An exposed phenylalanine sat in the middle of the site on this target, a pentapeptide repeat-containing protein from Gilliamella. Acidic loop residues lay to one side of it, and a second phenylalanine and an arginine to the other.

Target sequence: MDICKINEILKKHKIWLTSNGKNGCQIELDADLSYSKIVGADLRCASLDDSNLTNAKLSYTNLKGAELGFCNLEWAELCYTNLESVNLSFSNLKNADLRYANLSHANLYRAVLQSANLRGADLRYADLSETDLRDVDLS

Starting nanobody (VHH): QVQLQESGGGLVQPGGSLRLSCAASGSVDSIFYMGWYRQAPGKQRELVAAISRKSSTAYADSVKGRFTISRDNAKNTVYLQMNSLKPEDTAVYYCTAQLRRERDPYWGQGTQVTVSS

The predicted pose of the binder on its target:
Amino acid sequence: MDICKINEILKKHKIWLTSNGKNGCQIELDADLSYSKIVGADLRCASLDDSNLTNAKLSYTNLKGAELGFCNLEWAELCYTNLESVNLSFSNLKNADLRYANLSHANLYRAVLQSANLRGADLRYADLSETDLRDVDLS
Amino acid sequence: QVQLQESGGGLVQPGGSLRLSCAASGSVDSIFYMGWYRQAPGKQRELVAAISRKSSTAYADSVKGRFTISRDNAKNTVYLQMNSLKPEDTAVYYCTAQLRRERDPYWGQGTQVTVSS
């Protein structure tokens, strides 16, 4: 996806957030965002389910309450990301970098976290039912 | 709000096949996945299969290679093709729909599948 389109989408989403949904446009994408660089963006309550986010650079983003179910986030950079109450059910986070991410209250039901780096991450109250945690770094 | 109408259960011999259907109506544009759970007497309800809006699928290990979930977007309907049925597959099968921004899915009323000789 072209960076000018990404920036337009982010702008409309911010207006949607700050107007309580009255103006702007909520992000509702099921697109290929692999290798995208959207560091530090405000993506609260974005609907990104079924998206390809492989190798995406998402560190320092605010994804609180976002819908990220059935996403491919393999090798994604999610350091210091606010993922509080995010829906990541059925998502592939294999080899993702989640150091110091806030995953409190996140839905990780049947997510794949094999070889993910969760050092310093907050997982309190997260749903880890049936999650693949093989080789996860939690140190 | 979403309403789910299930059909296709019944009695079948081991090795047989059944096809379950679940039609969704109401706020169907808000659904981010649909699926099937099952519950046998005395057991916890367990996932059987799920399918996303783009037809990405997930299956329980116990049904991989035997069951296939699919969808017809024009009819807002999901199907579960169950082949090579075993007595261990006997359960009430529930259709589910998970909506965006909602923690709890919607559930159908359930349909009985019985596999016995």
């Amino acid at each position: 996806m072209d960076i000018c389109k990404i920036n337009e989408i982010l702008k409309k989403h911010k207006i949607w957030l700050t107007s309580n949904g009255k103006n702007g446009c909520q992000i509702e994408l099921d697109a290929d965002l692999s290798y995208s660089k959207i560091v530090g963006a405000d993506l609260r309550c974005a609907s990104l389910d079924d998206s390809n986010l492989t190798n995406a650079k998402l560190s320092y983003t605010n994804l609180k309450g976002a819908e990220l179910g059935f996403c491919n986030l393999e090798w994604a950079e999610l350091c210091y990301t606010n993922l509080e109450s995010v829906n990541l059910s059925f998502s592939n986070l294999k080899n993702a970098d989640l150091r110091y991410a806030n995953l409190s209250h996140a839905n990780l039901y049947r997510a794949v976290l094999q070889s993910a780096n969760l050092r310093g991450a907050d997982l309190r109250y997260a749903d880890l039912s049936e999650t693949d945690l093989r080789d996860v770094d939690l140190s | 709000q979403v309403q789910l109408q299930e059909s296709g259960g019944g009695l079948v011999q081991p090795g047989g096949s059944l096809r379950l259907s679940c039609a969704a109506s109401g706020s169907v544009d808000s659904i981010f996945y649909m699926g099937w759970y099952r519950q046998a007497p005395g057991k916890q309800r367990e996932l059987v299969a799920a399918i996303s809006r783009k037809s990405s699928t997930a299956y329980a290990d116990s049904v991989k290679g035997r069951f296939t979930i699919s969808r017809d977007n024009a009819k807002n309907t999901v199907y579960l093709q169950m082949n090579s049925l075993k007595p261990e597959d006997t359960a009430v099968y529930y259709c589910t729909a998970q909506l965006r921004r909602e923690r709890d899915p919607y559930w159908g009323q359930g349909t009985q599948v019985t596999v016995s000789s």

All structures and binding effects here were computed, so they are plausible estimates rather than measurements. Numbering runs sequentially along each chain, without an antibody scheme.

That central residue, target Phe70, touched binder Phe32 and Tyr33 in CDR1 and Ser52 and Ser56 in CDR2. Target Phe90 lay against binder Tyr33, Leu47, Ala50 and Ala58, while CDR3 Arg100 and Arg101 paired with target Asp49 and Glu67, respectively. Each variant was made from the incumbent, the best binder so far, and its substitutions were kept only if it took that place.

## Variant 1

p.Arg53Lys+p.Tyr59Phe+p.Arg101Phe changed CDR2 and CDR3. Arg53 had grazed target Asp50, and the Tyr59 backbone had hydrogen-bonded to target Arg110. Arg101 had held target Glu67 by a salt bridge and bonded to the Cys45 and Gly65 backbones.

Predicted affinity was essentially unchanged. Phe59 and Phe101 only brushed the target and Lys53 had no stable contact, suggesting that the lost bonds had contributed little net benefit.

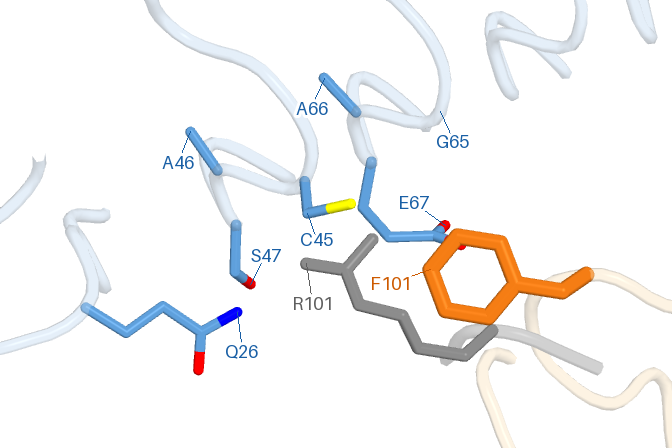
p.Arg101Phe near target Cys45, Gly65 and Glu67, with the old side chain gray, the new one orange and target residues blue. Each close-up shows one of several predicted models, with close polar atoms joined by dashes; the text follows the consensus of the predictions, so the two can differ.

## Variant 2

In p.Ser56Asn+p.Ala58Asn+p.Gln98His, the outgoing Ser56 and Ala58 had rested on target Phe70 and Phe90, respectively. CDR3 Gln98 had lacked a steady partner.

Predicted binding was stronger, and this became the incumbent. Both asparagines kept the ring contacts and added hydrogen bonds, Asn56 to target Asp50 and Asn58 to target Arg110. His98 stayed unengaged. Amides reaching the charges beside the rings plausibly helped, though neither was tested alone.

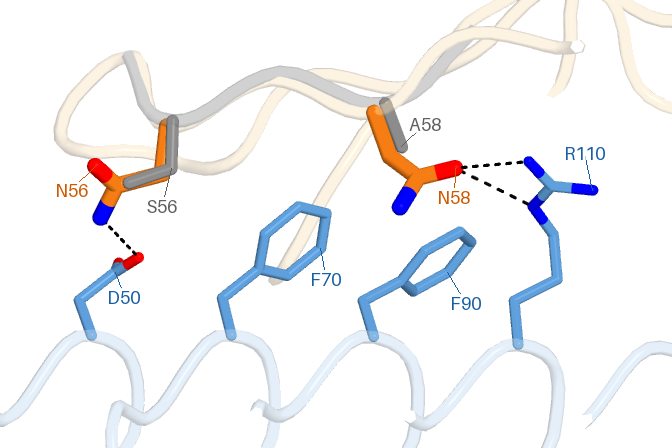
p.Ser56Asn+p.Ala58Asn with target Asp50, Phe70, Phe90 and Arg110.

## Variant 3

p.Phe32Asn+p.Lys54Ser replaced a ring lying on target Asp49, Gly69 and Phe70, and a CDR2 lysine paired with target Asp30.

Predicted affinity held roughly level. Asn32 hydrogen-bonded to target Asp49 and Glu67, and Ser54 to target Asp30 and Asp50. These gains may have been offset by the loss of salt bridges from binder positions 54, 100 and 101.

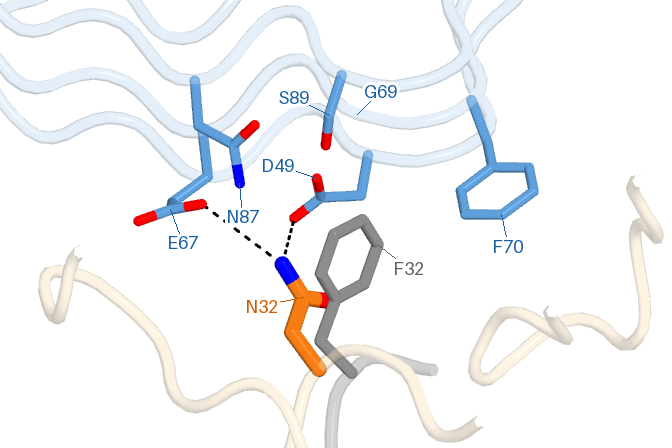
p.Phe32Asn among target Asp49, Glu67 and Phe70.

## Variant 4

Before p.Ala50Arg+p.Asn56Asp+p.Arg101Leu, Ala50 had touched target Phe90, Asn56 had engaged target Asp50 and Phe70, and Arg101 had bonded to target Cys45, Gly65 and Glu67.

Predicted affinity decreased sharply, and no reliable complex emerged. Arginine may have crowded target Phe90, or the new aspartate may have repelled target Asp50.

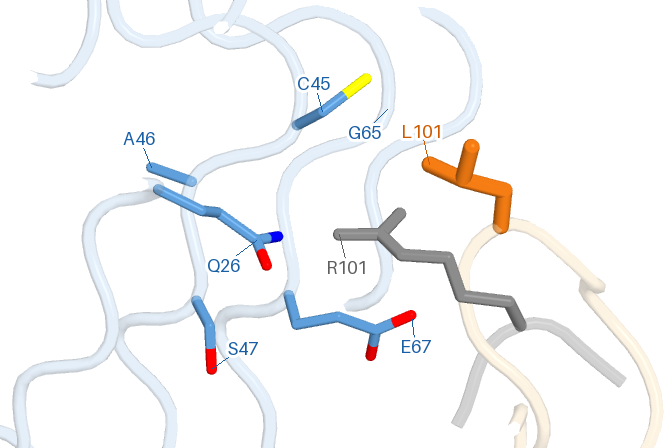
p.Arg101Leu beside target Cys45, Gly65 and Glu67.

## Variant 5

p.Tyr33Arg+p.Arg53Glu+p.Asn56Tyr removed the tyrosine spanning both target phenylalanines, along with the arginine skimming target Asp50 and the asparagine bonded to it.

Binding was predicted to be much weaker. The binder could not be placed with confidence, so a charge against the target's rings and a lost hydrogen bond were only candidate explanations.

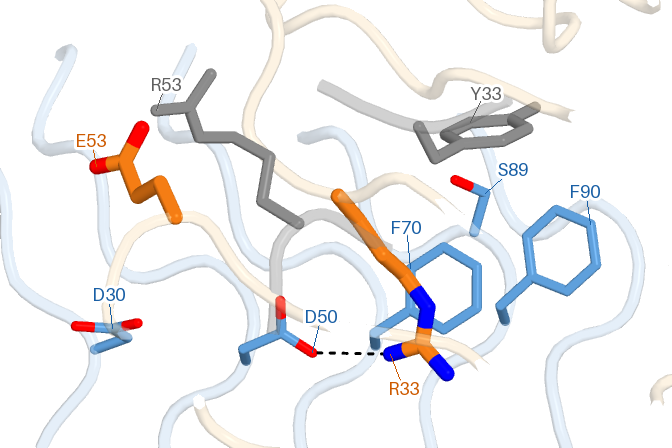
p.Tyr33Arg+p.Arg53Glu with target Asp50, Phe70 and Phe90.

## Variant 6

p.Phe32Val+p.Ala50Asp+p.Ser52Thr altered the contacts with both rings. Phe32 and Ser52 had touched target Phe70, Ala50 had met target Phe90, and Ser52 had also hydrogen-bonded to target Asp50.

A large decrease in predicted affinity followed, with no dependable pose. Burying a carboxylate against target Phe90 could have been costly, as could fitting threonine's extra methyl group.

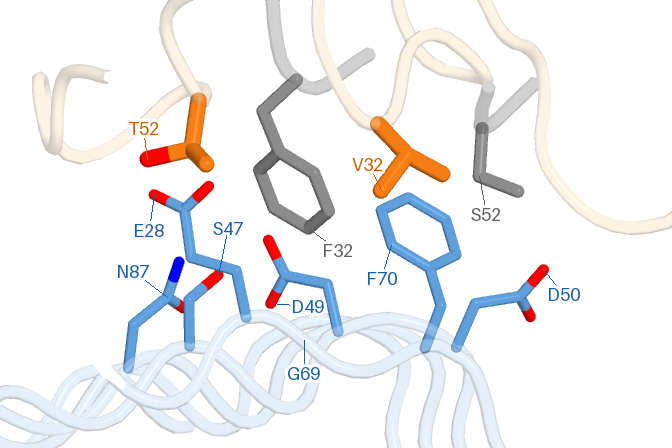
p.Phe32Val+p.Ser52Thr near target Asp49, Asp50 and Phe70.

## Variant 7

p.Phe32Gly+p.Ile51Val+p.Asn56His changed neighbors of target Phe70: Phe32 and Asn56 had lain against it, while Ile51 had scarcely reached it.

Predicted binding was about as strong as before. His56 preserved the ring contact and the hydrogen bond to target Asp50, and Val51 remained marginal. Gly32 made no lasting contact, which suggested that the binder's ring there was dispensable.

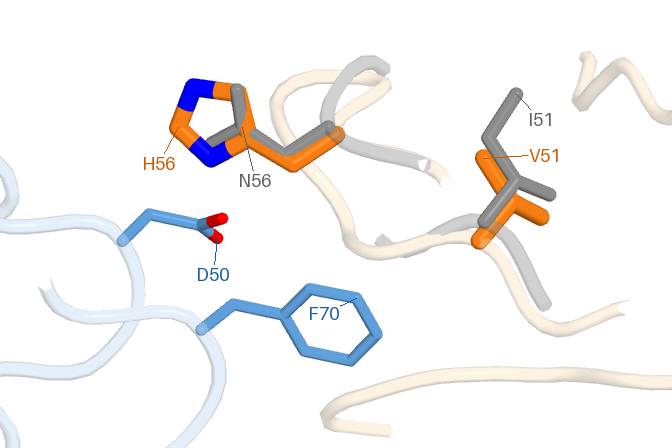
p.Ile51Val+p.Asn56His beside target Asp50 and Phe70.

## Variant 8

p.Lys54Asp+p.Asn56Leu+p.Arg100Tyr replaced the respective partners of target Asp30, Asp50 and Asp49.

Predicted binding was far weaker, and the binder's placement was uncertain. Removing positive charges and a hydrogen-bonding amide while adding an acid probably suited this acidic surface poorly.

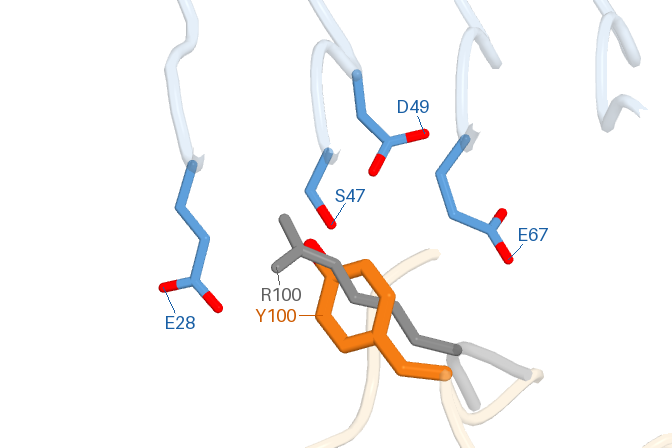
p.Arg100Tyr laid onto the incumbent's pose, near target Glu28, Asp49 and Glu67.

## Variant 9

In p.Tyr33Asn+p.Ala50Tyr+p.Tyr59Glu, the former Tyr33 had covered target Phe70 and Phe90, Ala50 had touched the latter, and the Tyr59 backbone had bonded to target Arg110.

Predicted affinity decreased greatly. No trustworthy pose showed why, but lost hydrophobic cover at binder position 33 or excess bulk at 50 could have been responsible.

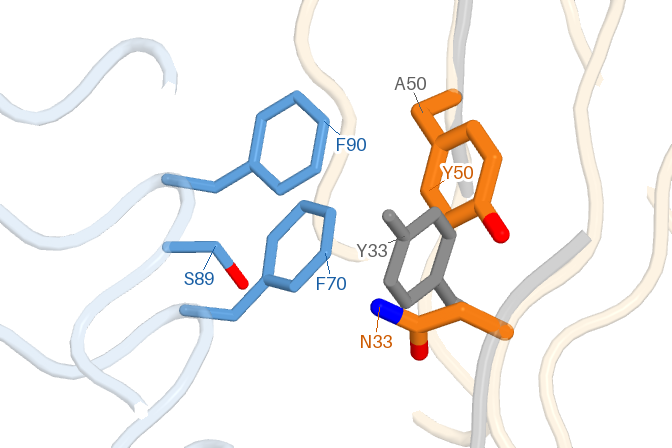
p.Tyr33Asn+p.Ala50Tyr overlaid on the incumbent's pose, with target Phe70 and Phe90.

## Variant 10

p.Lys54Ala+p.Arg101Phe removed the side chains that formed salt bridges with target Asp30 and Glu67.

Predicted affinity increased, giving a new incumbent. Ala54 nestled against target Asp50 and Phe101 against target Cys45 and Glu67, each bonding to the acid through its backbone. Binder Arg100 switched from target Asp49 to Glu28. Since p.Arg101Phe had also appeared in the neutral first variant, the gain may have depended on Ala54 or other differences in context.

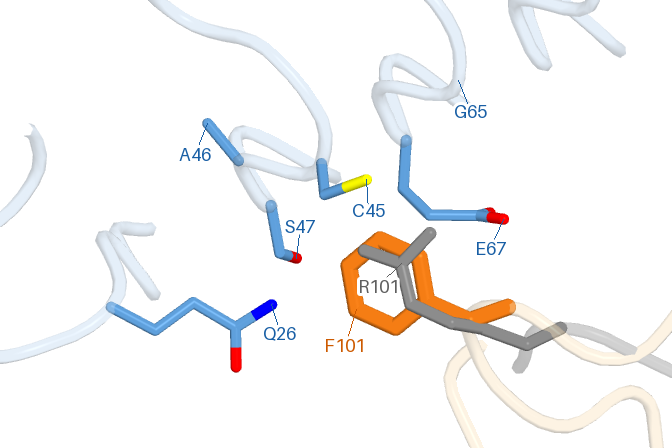
p.Arg101Phe with target Gln26, Cys45 and Glu67.

## Variant 11

Before p.Phe32Met+p.Asn56Asp+p.Phe101Tyr, Phe32 had contacted target Asp49, Gly69 and Phe70, Asn56 had bonded to target Asp50, and Phe101 had covered target Cys45 and Glu67.

Modelled binding was much weaker. Met32 still made contact and Tyr101 added hydrogen bonds to target Gln26 and Cys45, but Asp56 sat close to target Asp50, which also lost its bond to binder Ala54. Repulsion between the acids was the likeliest cause, consistent with variant 4.

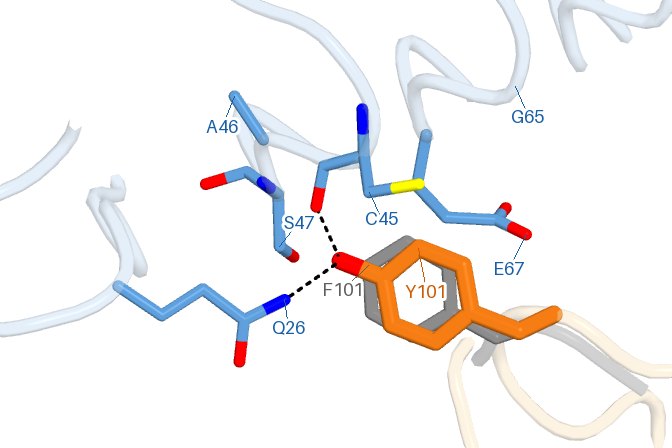
p.Phe101Tyr near target Gln26, Cys45 and Glu67.

## Variant 12

p.Ala50Arg+p.Asn58Thr changed CDR2 residues resting on target Phe90, with Asn58 also bonded to target Arg110.

Predicted affinity decreased steeply, leaving no credible pose. As in variant 4, arginine may not have fitted alanine's space, although losing the amide could also have mattered.

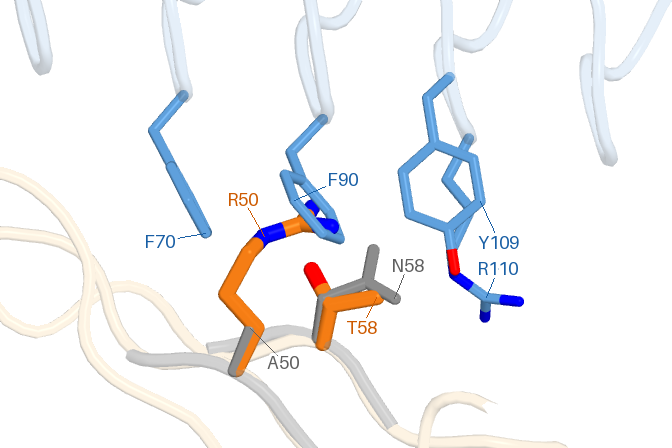
p.Ala50Arg+p.Asn58Thr placed on the incumbent's pose, beside target Phe90 and Arg110.

## Variant 13

p.Phe32Thr+p.Ser52Val+p.Arg100Leu involved every CDR. Phe32 and Ser52 had touched target Phe70, Ser52 had bonded to target Asp50, and Arg100 had paired with target Glu28.

The prediction was for far weaker binding, without a settled geometry. Valine and leucine side chains cannot hydrogen-bond, so they may have left those acids unsatisfied.

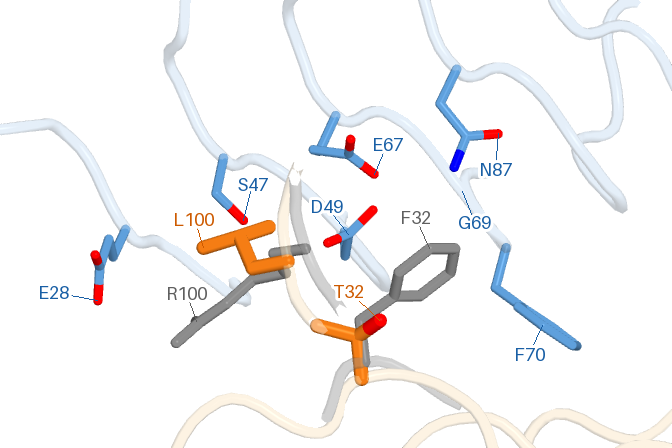
p.Phe32Thr+p.Arg100Leu superimposed on the incumbent's pose, with target Glu28, Asp49 and Phe70.

## Variant 14

p.Ser52Pro+p.Asn56Gly+p.Tyr59Met replaced both side chains hydrogen-bonded to target Asp50, plus the tyrosine whose backbone held target Arg110.

Predicted binding weakened greatly, and the complex was poorly defined. Besides removing the donors to that acid, proline and glycine may have reshaped CDR2.

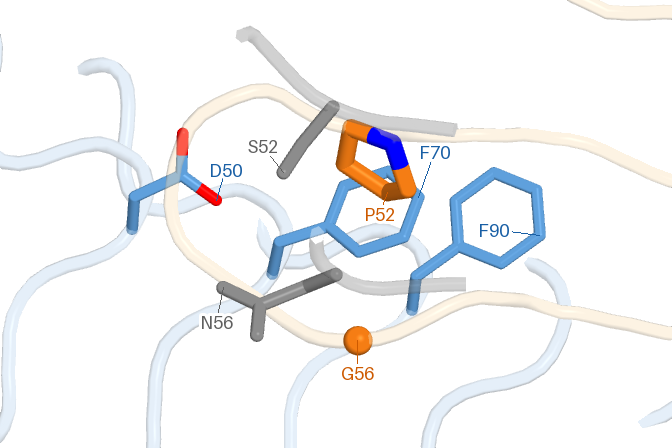
p.Ser52Pro+p.Asn56Gly laid onto the incumbent's pose, near target Asp50 and Phe70.

## Variant 15

Of the residues replaced in p.Ser30Arg+p.Arg100Lys+p.Pro105Leu, only Arg100 had steadily engaged the target, at Glu28 and Glu67.

Affinity was predicted to increase, and this variant became the incumbent. Lys100 paired with target Asp49 and hydrogen-bonded to target Ser47, while binder His98 gained bonds to target Glu67 and Asn87. Arg30 in CDR1 and Leu105 in CDR3 had no stable partners. CDR3 may have settled differently, but no substitution could be credited alone.

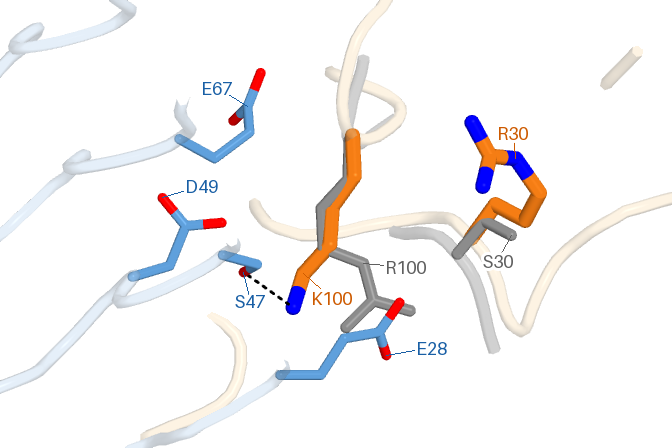
p.Ser30Arg+p.Arg100Lys with target Glu28, Ser47, Asp49 and Glu67.

## Variant 16

p.Ser52Trp+p.His98Thr exchanged the serine beside target Asp50 and Phe70 and the histidine bonded to target Glu67 and Asn87.

Predicted affinity decreased markedly, with no convincing placement. Tryptophan was probably too large for the serine's position, though the histidine's bonds may also have been missed.

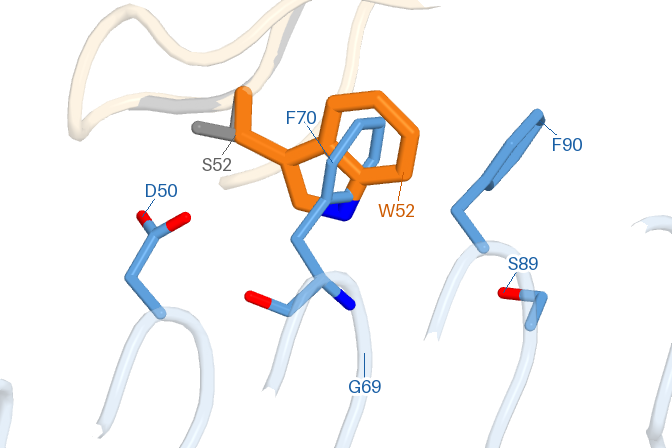
p.Ser52Trp overlaid on the incumbent's pose, with target Asp50, Phe70 and Phe90.

## Variant 17

Before p.Ala54Ser+p.His98Arg+p.Phe101Tyr, Ala54 had met target Asp50, His98 had bonded to target Glu67 and Asn87, and Phe101 had covered target Gln26, Cys45 to Ser47, and Glu67.

Predicted affinity hardly moved. Ser54 and Tyr101 added hydrogen bonds, including to target Asp30 and Gln26, respectively, and Arg98 formed a salt bridge with target Glu67. Those bonds may only have repaid the cost of displacing water.

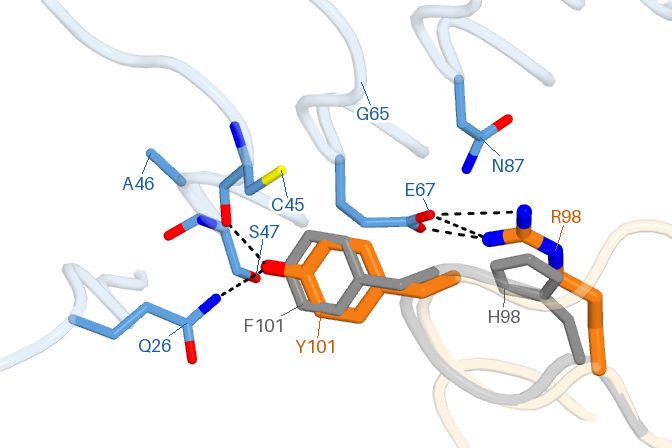
p.His98Arg+p.Phe101Tyr among target Gln26, Cys45, Glu67 and Asn87.

## Variant 18

In p.Phe32Ser+p.Tyr33Ile+p.Leu99Val, the outgoing Phe32 had touched target Asp49, Asp50, Gly69 and Phe70, and Tyr33 both target rings. CDR3 Leu99 had no regular contact.

Predicted binding was stronger, and the substitutions were kept. Ile33 still covered both rings, Ser32 grazed target Asp49, and Val99 stayed clear. Binder Arg30 reached target Gln26 and binder Asn58 reached target Phe70, although the Ala54 backbone bond and Lys100 salt bridge disappeared. Smaller CDR1 side chains perhaps allowed a closer fit, but the contacts did not settle this.

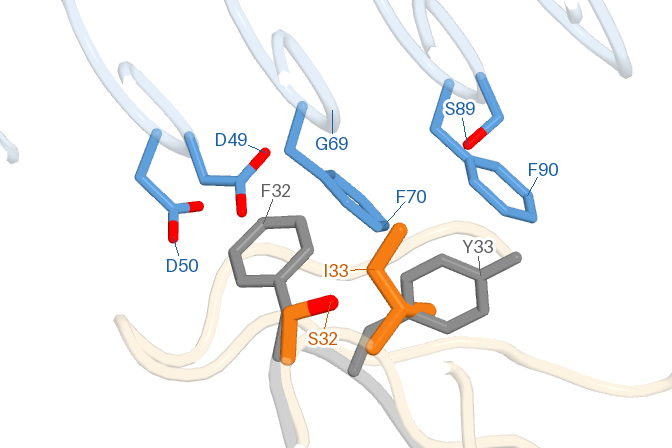
p.Phe32Ser+p.Tyr33Ile beside target Asp49, Phe70 and Phe90.

## What the predictions favored

Variant 18 was the best design overall, with far stronger predicted binding than the start. It also carried the substitutions of variants 2, 10 and 15.

Final sequence: QVQLQESGGGLVQPGGSLRLSCAASGSVDRISIMGWYRQAPGKQRELVAAISRASNTNYADSVKGRFTISRDNAKNTVYLQMNSLKPEDTAVYYCTAHVKFERDLYWGQGTQVTVSS

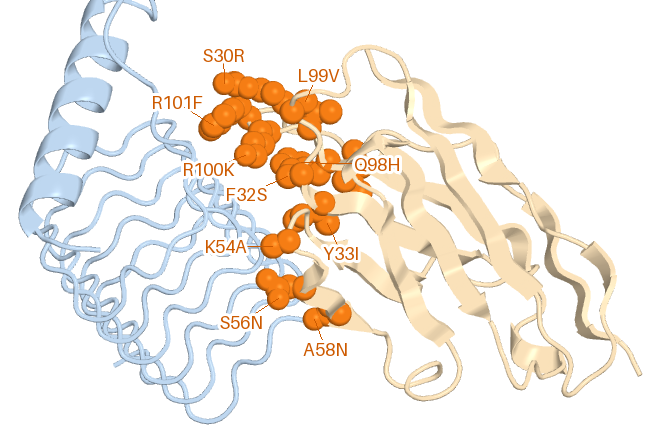
The final complex, with the target pale blue, the binder pale orange and side chains differing from the start as orange spheres.

The predictions favored compact hydrophobic cover over target Phe70 and Phe90, supplied by binder Ile33, Ala50 and framework Leu47. Neutral polar side chains suited the rim: Ser52 and Asn56 bonded to target Asp50, with histidine tolerated at 56, while Asn58 and the backbone at 59 held target Arg110.

On the acidic side, the predictions favored lysine or arginine at binder position 100, a donor such as histidine or arginine at 98, and a ring at 101 over target Cys45 and Glu67. Binder Arg30 ultimately engaged target Gln26 and Glu28, and small residues sufficed at binder positions 32 and 54.

The changes to avoid in the binder were bulk or charge at 50, replacement of Ser52, arginine or asparagine at 33, an acid at 56, and loss of the positive charge at 100. Each appeared only in variants with much weaker predicted binding, though always alongside other substitutions.